The target was a DUF4198 domain-containing protein from Shewanella.

Target sequence: MKSTLSLSFILISICLYSCNVSAHFLALFPEKQVIDAGDSRQLHFPIHFTHPSTLGPTMSIARPVSTGYMINETRVDLSERLKAITYGGETSWQLNMKLQRPGTYTFFTNQSPYLDKTEGVVITQFAKVIVDAFAALGEWQHRLGTPVEIIPLTRPFALWTHSVFTGRVLTDGRPAVNVPVEMEYYNDSGVTLPSDAWASIEVRTNAAGEFSVSLPHEGWWGLAALVSDEEPFTLEGKQYQHEQAGVIWLQVRDMK

Starting minibinder, 64 residues: MTEYERALERLFKLRYPNESDSDDFDEDDANKLAPLSPETLAAIEKVEERIKELRPKFLAAKRQ

Predicted starting complex, target first:
């Protein structure tokens, strides 16, 4: 009786706290999204699964299923270059990549399905970031063909703070209607949130599968289109609800 | 590959003259501090002018 009451109180507190905190985001972005002459051409892409607005708690993740980039309709696999790192005390990954030429690169990483034992769901996220090197002005709307993905309708680099970003969500290659898109600031600058309600911004896609957001603070922002799979996911003979996300990362700068 | 894209490739090679074919991660390549030769600086200036000429045509072609 006492332990059941204490457990129920702890679960209610944890649930209320968790319900007020947004979903974890699969992070994939380098130091700079726009690479100019004289910048380092050696890029570091930490790959970690965390709440951006609080930079934690971070979840340990298995090695991503695939990681690489697409440029000029060519897909390059870099999965063998991933190395294990520790982020927030948890197993994470990093892609190190030396730019060999100018271009507009669509970098991606695709998560291995992850069982969240606390919530009883399987989570899979597909993250992208578009990096422009030497003002190549190449293609930035490549479709990666992941189960959930955001296609930028606004050029997804060289953005000013307060720019309007418009995107289209695809599920299995089709526009996704009334899908939540959560936006979080990657809070490495120490912005104090007034309360957990300020941790994320949510919009919903319209009848064309499109959404628009404003990016109100300089730095990196993650946008996650959240889609519950209609089919359960089977893991070790058990079926779970499958939560999927398409994530895009954007860097903005203040106009000075 | 367009003329614009070739000009960008040339600018890249002029700005980063070391170990051009290696894909090994090496943080020193981008941080080379040695001054560029007068010949290299002159070549960069010519390529940058070429890029300025080519950029509007490239953008116009992409908008069709």
């Amino acid at each position: 009786m006492k332990s059941t009451l204490s457990l129920s109180f702890i679960l209610i507190s944890i649930c209320l706290y968790s319900c007020n905190v947004s979903a974890h985001f699969l992070a994939l972005f380098p130091e700079k999204q726009v690479i100019d002459a004289g910048d380092s051409r050696q890029l570091h892409f930490p790959i970690h699964f965390t709440h951006p607005s609080t930079l934690g708690p971070t979840m340990s993740i298995a090695r991503p299923v695939s990681t690489g980039y697409m440029i000029n309709e060519t897909r390059v696999d870099l999965s063998e270059r991933l190395k294990a790192i520790t982020y927030g005390g948890e197993t994470s990954w990093q892609l190190n990549m030396k730019l060999q030429r100018p271009g507009t690169y669509t970098f991606f990483t695709n998560q291995s399905p992850y069982l969240d034992k606390t919530e009883g769901v399987v989570i899979t996220q597909f993250a992208k970031v578009i990096v422009d090197a030497f003002a190549a002005l190449g293609e930035w709307q490549h479709r990666l063909g992941t189960p959930v993905e955001i296609i930028p309708l606004t050029r997804p680099f060289a953005l000013w703070t307060h720019s309007v970003f418009t995107g289209r969500v695809l599920t299995d290659g089709r526009p996704a209607v009334n899908v939540p898109v959560e936006m979080e600031y990657y809070n490495d600058s120490g912005v104090t949130l007034p309360s957990d309600a300020w941790a994320s911004i949510e919009v919903r896609t319209n009848a064309a599968g499109e959404f628009s957001v404003s990016l109100p603070h300089e730095g990196w922002w993650g946008l996650a289109a959240l889609v519950s799979d209609e089919e359960p996911f089977t893991l070790e003979g058990k079926q779970y609800q499958h939560e999927q996300a398409g994530v895009i990362w954007l860097q903005v700068r203040d106009m000075k | 590959m367009t003329e614009y894209e070739r000009a960008l490739e040339r600018l890249f090679k002029l700005r980063y003259p070391n170990e051009s074919d290696s894909d090994d991660f090496d943080e020193d390549d981008a941080n080379k501090l040695a001054p560029l030769s007068p010949e290299t600086l002159a070549a960069i200036e010519k390529v940058e002018e070429r890029i300025k000429e080519l950029r509007p045509k490239f953008l116009a072609a992409k908008r069709q």

Nothing was measured in a lab: the structures and outcomes below are all computed predictions.

## Trial 1: Asp24Glu

Asp24, in the binder's long loop, hydrogen-bonded through its backbone to target Lys98. With glutamate there, the design scored above the starting sequence and became the baseline. Glu24 only grazed Lys98, but binder Asp23 gained a backbone-to-backbone hydrogen bond with that lysine, and binder Tyr4 settled against target Leu137. The longer side chain may have helped indirectly, by shifting the loop.

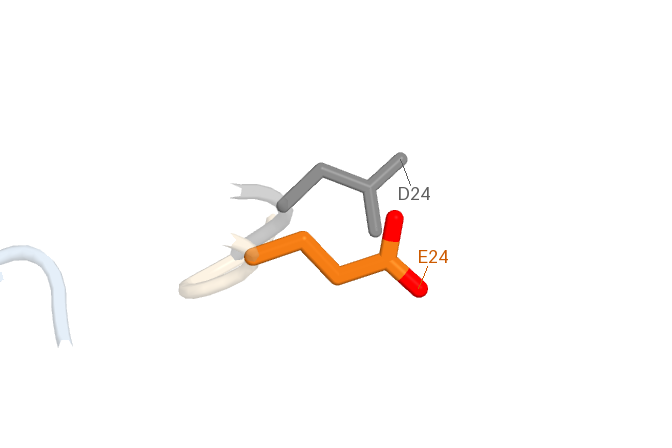
Asp24Glu, with the old side chain gray and the new one orange; target residues, blue in close-ups, are too distant to appear here. Throughout, dashed lines are the polar contacts of just the one model drawn; the text goes by what most predictions agree on, which may be fewer bonds.

## Trial 2: Asn18Ser + Glu24Asp

In the binder's loop, Asn18 had no consistent target contact, and Glu24 brushed target Lys98. Computed binding was essentially unchanged, so the baseline stood. Ser18 also stayed clear of the target, while Asp24 recovered its backbone bond to Lys98 and binder Asp23 lost its own. Either Ser18 offset the reversal, or the advantage of Glu24 was less secure than it first appeared.

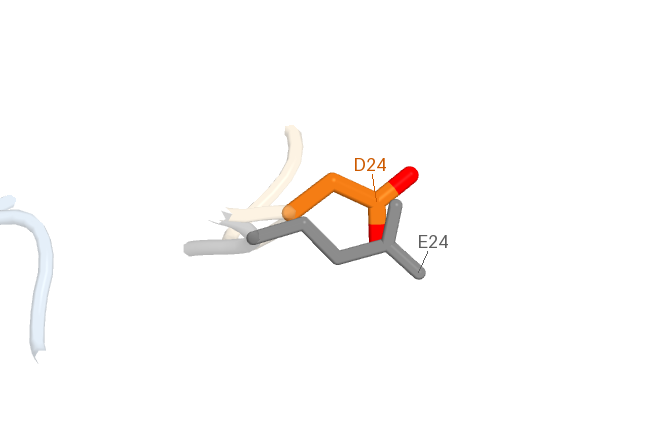
Glu24Asp, with no target residue near enough to be drawn.

## Trial 3: Asp29Asn

In the baseline, loop residue Asp29 hydrogen-bonded to target Gln42. Swapping the acid for its neutral amide sent computed binding up, and the edit was kept. Asn29 bonded to Gln42 through its backbone. New hydrogen bonds also joined the backbone of binder Ala30 to target Ser40, and binder Arg15 to the backbone of target Ala37. Removing a charge from this acidic loop may have let its main chain lie more favorably against the target.

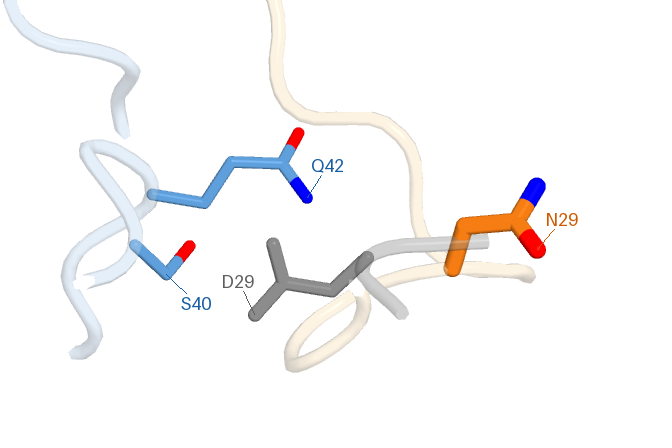
Asp29Asn beside target Ser40 and Gln42.

## Trial 4: Tyr4Gln

Tyr4, on the binder's first helix, hydrogen-bonded to the backbone of target Ala135 and rested against target Leu137. The glutamine variant scored far below the baseline and was dropped. It could not be placed on the target with confidence, so its contacts were unknown. Glutamine can form hydrogen bonds, but presumably lacked the reach and broad packing surface of tyrosine.

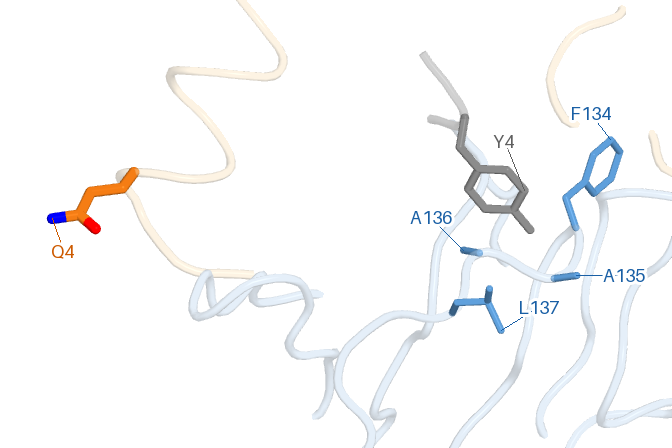
Tyr4Gln, overlaid on the earlier design's pose, with target Phe134, Ala135, Ala136 and Leu137.

## Trial 5: Leu11Gln + Phe12Met

On the first helix, Leu11 touched target Phe134, and Phe12 sat among target Arg41, Gln100, Arg101, Pro102 and Phe134. Computed binding went down, and neither edit was kept. Gln11 touched target Ala37 and Phe134, and Met12 retained all the ring's partners except Gln100. Binder Arg15 lost its bond to Ala37. A more polar, less snugly filled patch was a plausible cause, though the two edits could not be judged separately.

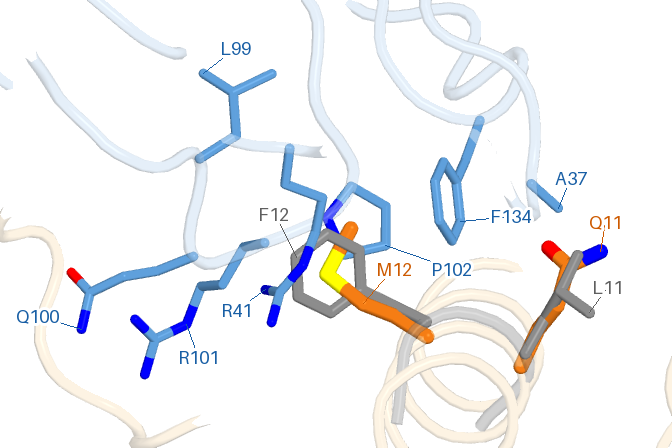
Leu11Gln + Phe12Met among target Ala37, Arg41, Leu99, Gln100, Arg101, Pro102 and Phe134.

## Trial 6: Glu24Pro

Loop residue Glu24 made only glancing contact with target Gln42, Arg81 and Lys98. Proline scored below the baseline, so glutamate stayed. Pro24 formed a backbone-to-backbone bond with Lys98 and leaned on target Gln100, but binder Tyr4 lost target Leu137, and binder Arg15 lost its bond to target Ala37. The stiffer loop may have gained local contacts at the expense of the first helix's fit.

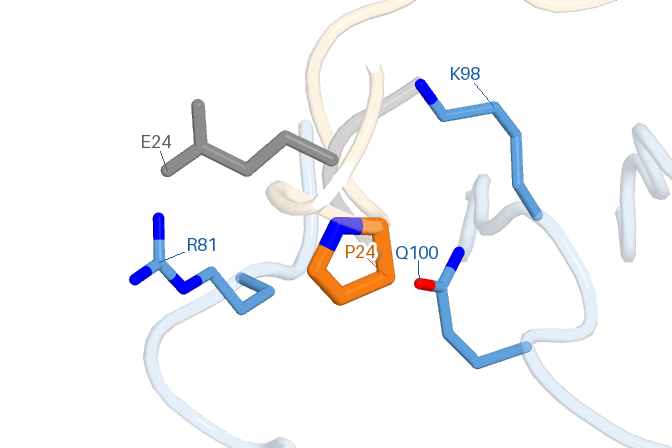
Glu24Pro with target Arg81, Lys98 and Gln100.

## Trial 7: Tyr16Asp

Tyr16, just past the first helix, hydrogen-bonded to the backbone of target Asp39 and lay against target Arg41 and Phe134. With aspartate, computed binding went down sharply, and the edit was discarded. Asp16 formed salt bridges with Arg41 and target Lys98 but no longer contacted Asp39 or Phe134, and binder Glu19 lost its own bridge to Arg41. The new charge pairs apparently could not replace a ring that supplied both packing and a well-placed hydroxyl.

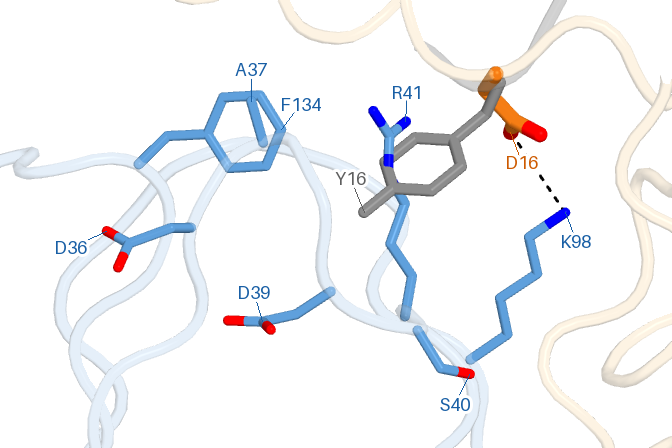
Tyr16Asp with nearby target residues, including Asp39, Arg41, Lys98 and Phe134.

## Trial 8: Asp26Phe

Loop residue Asp26 used its backbone to hydrogen-bond with target Gln42. The phenylalanine variant scored far below the baseline and was set aside. No reliable bound arrangement emerged, leaving no contacts to explain the loss. A bulky hydrophobic ring may have disturbed the loop shape on which that backbone bond depended.

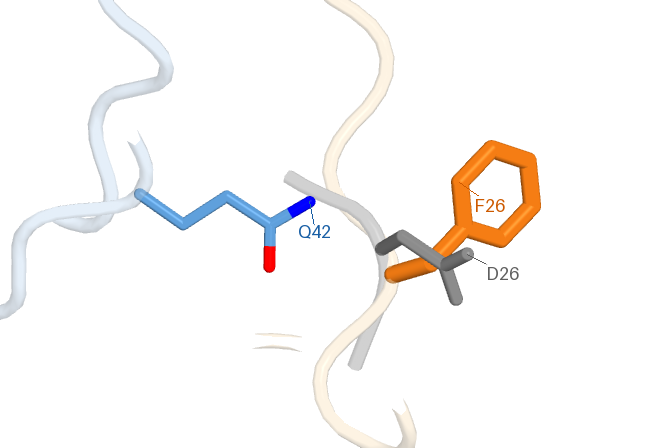
Asp26Phe next to target Gln42.

## Trial 9: Ala30Asn

The backbone of loop residue Ala30 hydrogen-bonded to target Ser40 and Gln42. Asparagine brought computed binding down and was not carried forward. Asn30 had no lasting target contact, and binder Asn29 lost its bond to Gln42, although binder Asn31 gained one to Ser40. Alanine's small size probably let this stretch of backbone approach the target closely.

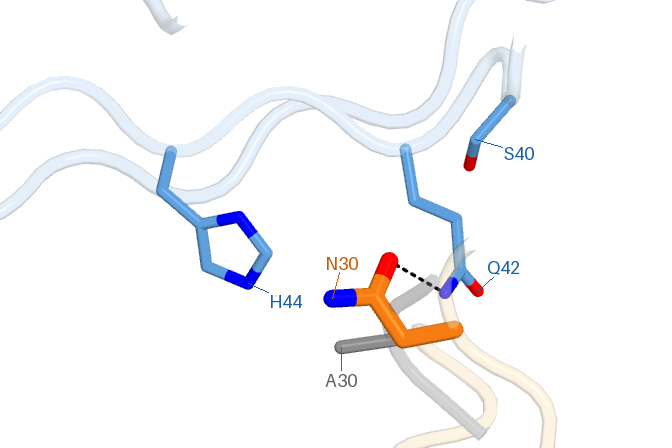
Ala30Asn with target Ser40, Gln42 and His44.

## Trial 10: Arg10Glu + Phe25Tyr

Arg10, on the first helix, made no regular contact with the target, while Phe25 in the loop lay across target strand residues Gln42, Leu43, His44, Asn96 and Met97. Together the edits scored above the baseline, and both were carried forward. Glu10 remained off the interface, and Tyr25 kept the same partners except His44. The hydroxyl may have suited this partly polar surface, or the charge reversal may have helped indirectly. No new contact explained the gain, and neither edit could be credited alone.

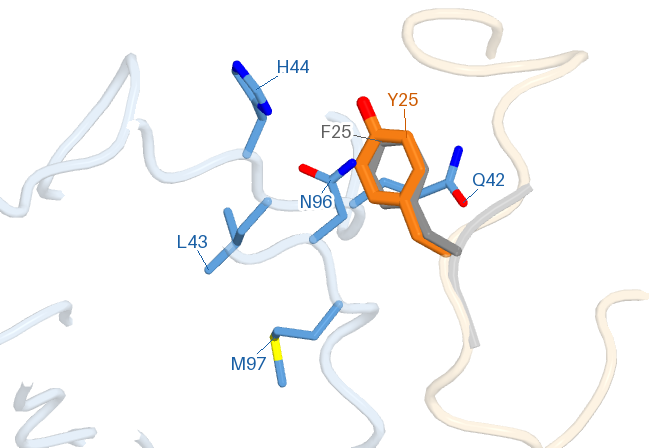
Phe25Tyr against target Gln42, Leu43, His44, Asn96 and Met97.

## Trial 11: Arg15Leu

Arg15, at the end of the first helix, touched target Ala37 and hydrogen-bonded to its backbone. Computed binding went down steeply with leucine, so arginine remained. Leu15 contacted Ala37 and target Phe134 but could not supply the bond, and binder Tyr4 and Phe58 both lost touch with target Leu137. This suggested that arginine helped seat the binder in a way that nonpolar contact alone did not.

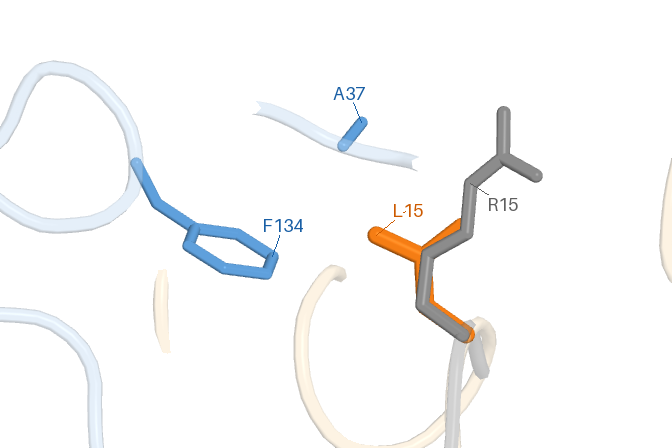
Arg15Leu beside target Ala37 and Phe134.

## Trial 12: Leu11Phe

In this baseline, Leu11 on the first helix nestled against target Ala37 and Phe134. The phenylalanine version scored far lower and was dropped. Phe11 touched the same residues, and the only contact lost was the packing of binder Arg15 against Ala37. The larger, rigid ring may have crowded that arginine, but the contacts hardly accounted for so large a fall.

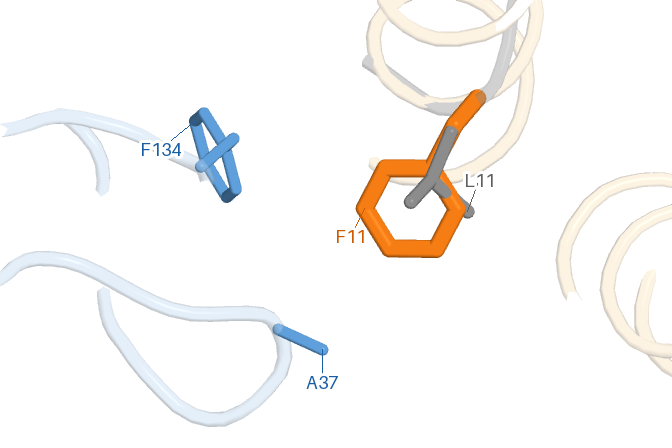
Leu11Phe with target Ala37 and Phe134.

## Trial 13: Tyr25Met

Loop residue Tyr25 covered target Gln42, Leu43, Asn96 and Met97. Methionine scored far below the baseline, which kept its tyrosine. Met25 traded Leu43 for target His44, and the backbone bonds from binder Ser20 to target Arg41 and from binder Asn29 to Gln42 disappeared. A new salt bridge between binder Asp26 and target Lys98 did not compensate. A flat ring, common to phenylalanine and tyrosine, probably steadied the loop better than a flexible chain.

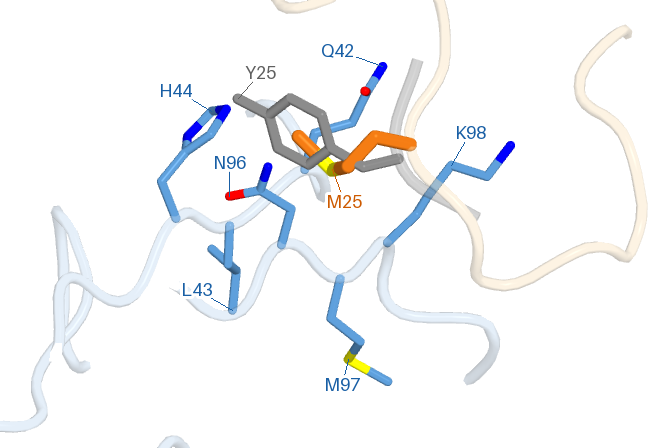
Tyr25Met with target Gln42, Leu43, His44, Asn96, Met97 and Lys98.

## Trial 14: Glu19Leu

Glu19, in the loop, lay alongside target Arg41 and formed a salt bridge with it. Computed binding went down by a large margin, and the edit was not kept. Leu19 still touched Arg41 but could not pair with its charge, while binder Ser20 gained a hydrogen bond to target Lys98. The missing salt bridge was the likeliest cause.

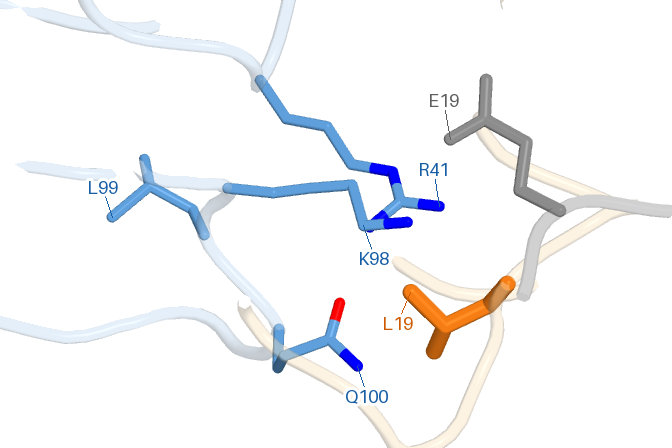
Glu19Leu near target Arg41, Lys98, Leu99 and Gln100.

## Trial 15: Glu48Lys

Glu48, on the binder's second helix, had no persistent contact with the target. Reversing its charge moved computed binding up, and this variant became the baseline. Lys48 only skimmed target Ala37, and binder Glu9 lost contact with target Arg101, so the contacts offered little explanation. Longer-range attraction to target Asp36 and Asp39 was one possibility.

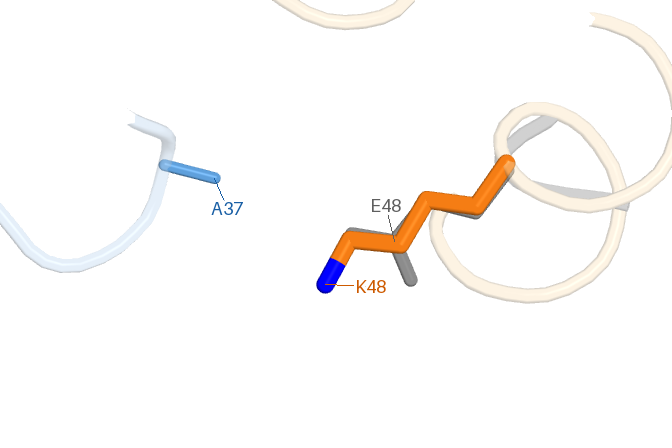
Glu48Lys near target Ala37.

## The resulting design

The best design carried Arg10Glu + Asp24Glu + Phe25Tyr + Asp29Asn + Glu48Lys. It scored far above the start, and its interface was predicted with confidence.

Final sequence: MTEYERALEELFKLRYPNESDSDEYDEDNANKLAPLSPETLAAIEKVKERIKELRPKFLAAKRQ

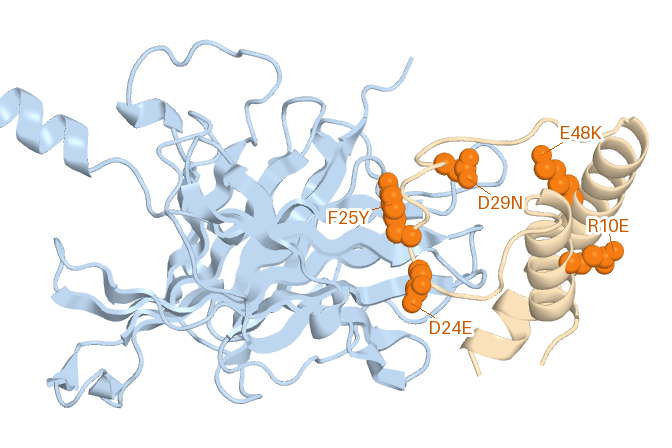
The whole final complex, with the target pale blue, the binder pale orange and the side chains that differ from the start as orange spheres.

## What the predictions favored

Along and just beyond the binder's first helix, the predictions favored packing combined with hydrogen bonds to the target's backbone. Binder Tyr4, Arg15 and Tyr16 supplied those bonds, to target Ala135, Ala37 and Asp39 respectively. Between them, hydrophobic Leu8, Leu11 and Phe12 covered the patch around target Pro102 and Phe134. Leucine was preferred at position 11, while Phe12 was never edited alone and Leu8 not at all.

In the binder's loop, they favored an acid at 19 facing target Arg41 and an aromatic ring at 25 over the target's strands. Binder Asp26, neutral Asn29 and small Ala30 seemed to keep the backbone close to target Ser40 and Gln42. Support for Glu24 was less firm, and Glu10 was tested only alongside Tyr25. On the second helix, lysine was preferred to glutamate at 48 despite minimal contact.

The changes to avoid, by these predictions, were giving up the rings at binder positions 4, 16 and 25, replacing charged Arg15 or Glu19 with leucine, adding bulk at 11, 26 or 30, and stiffening position 24 with proline.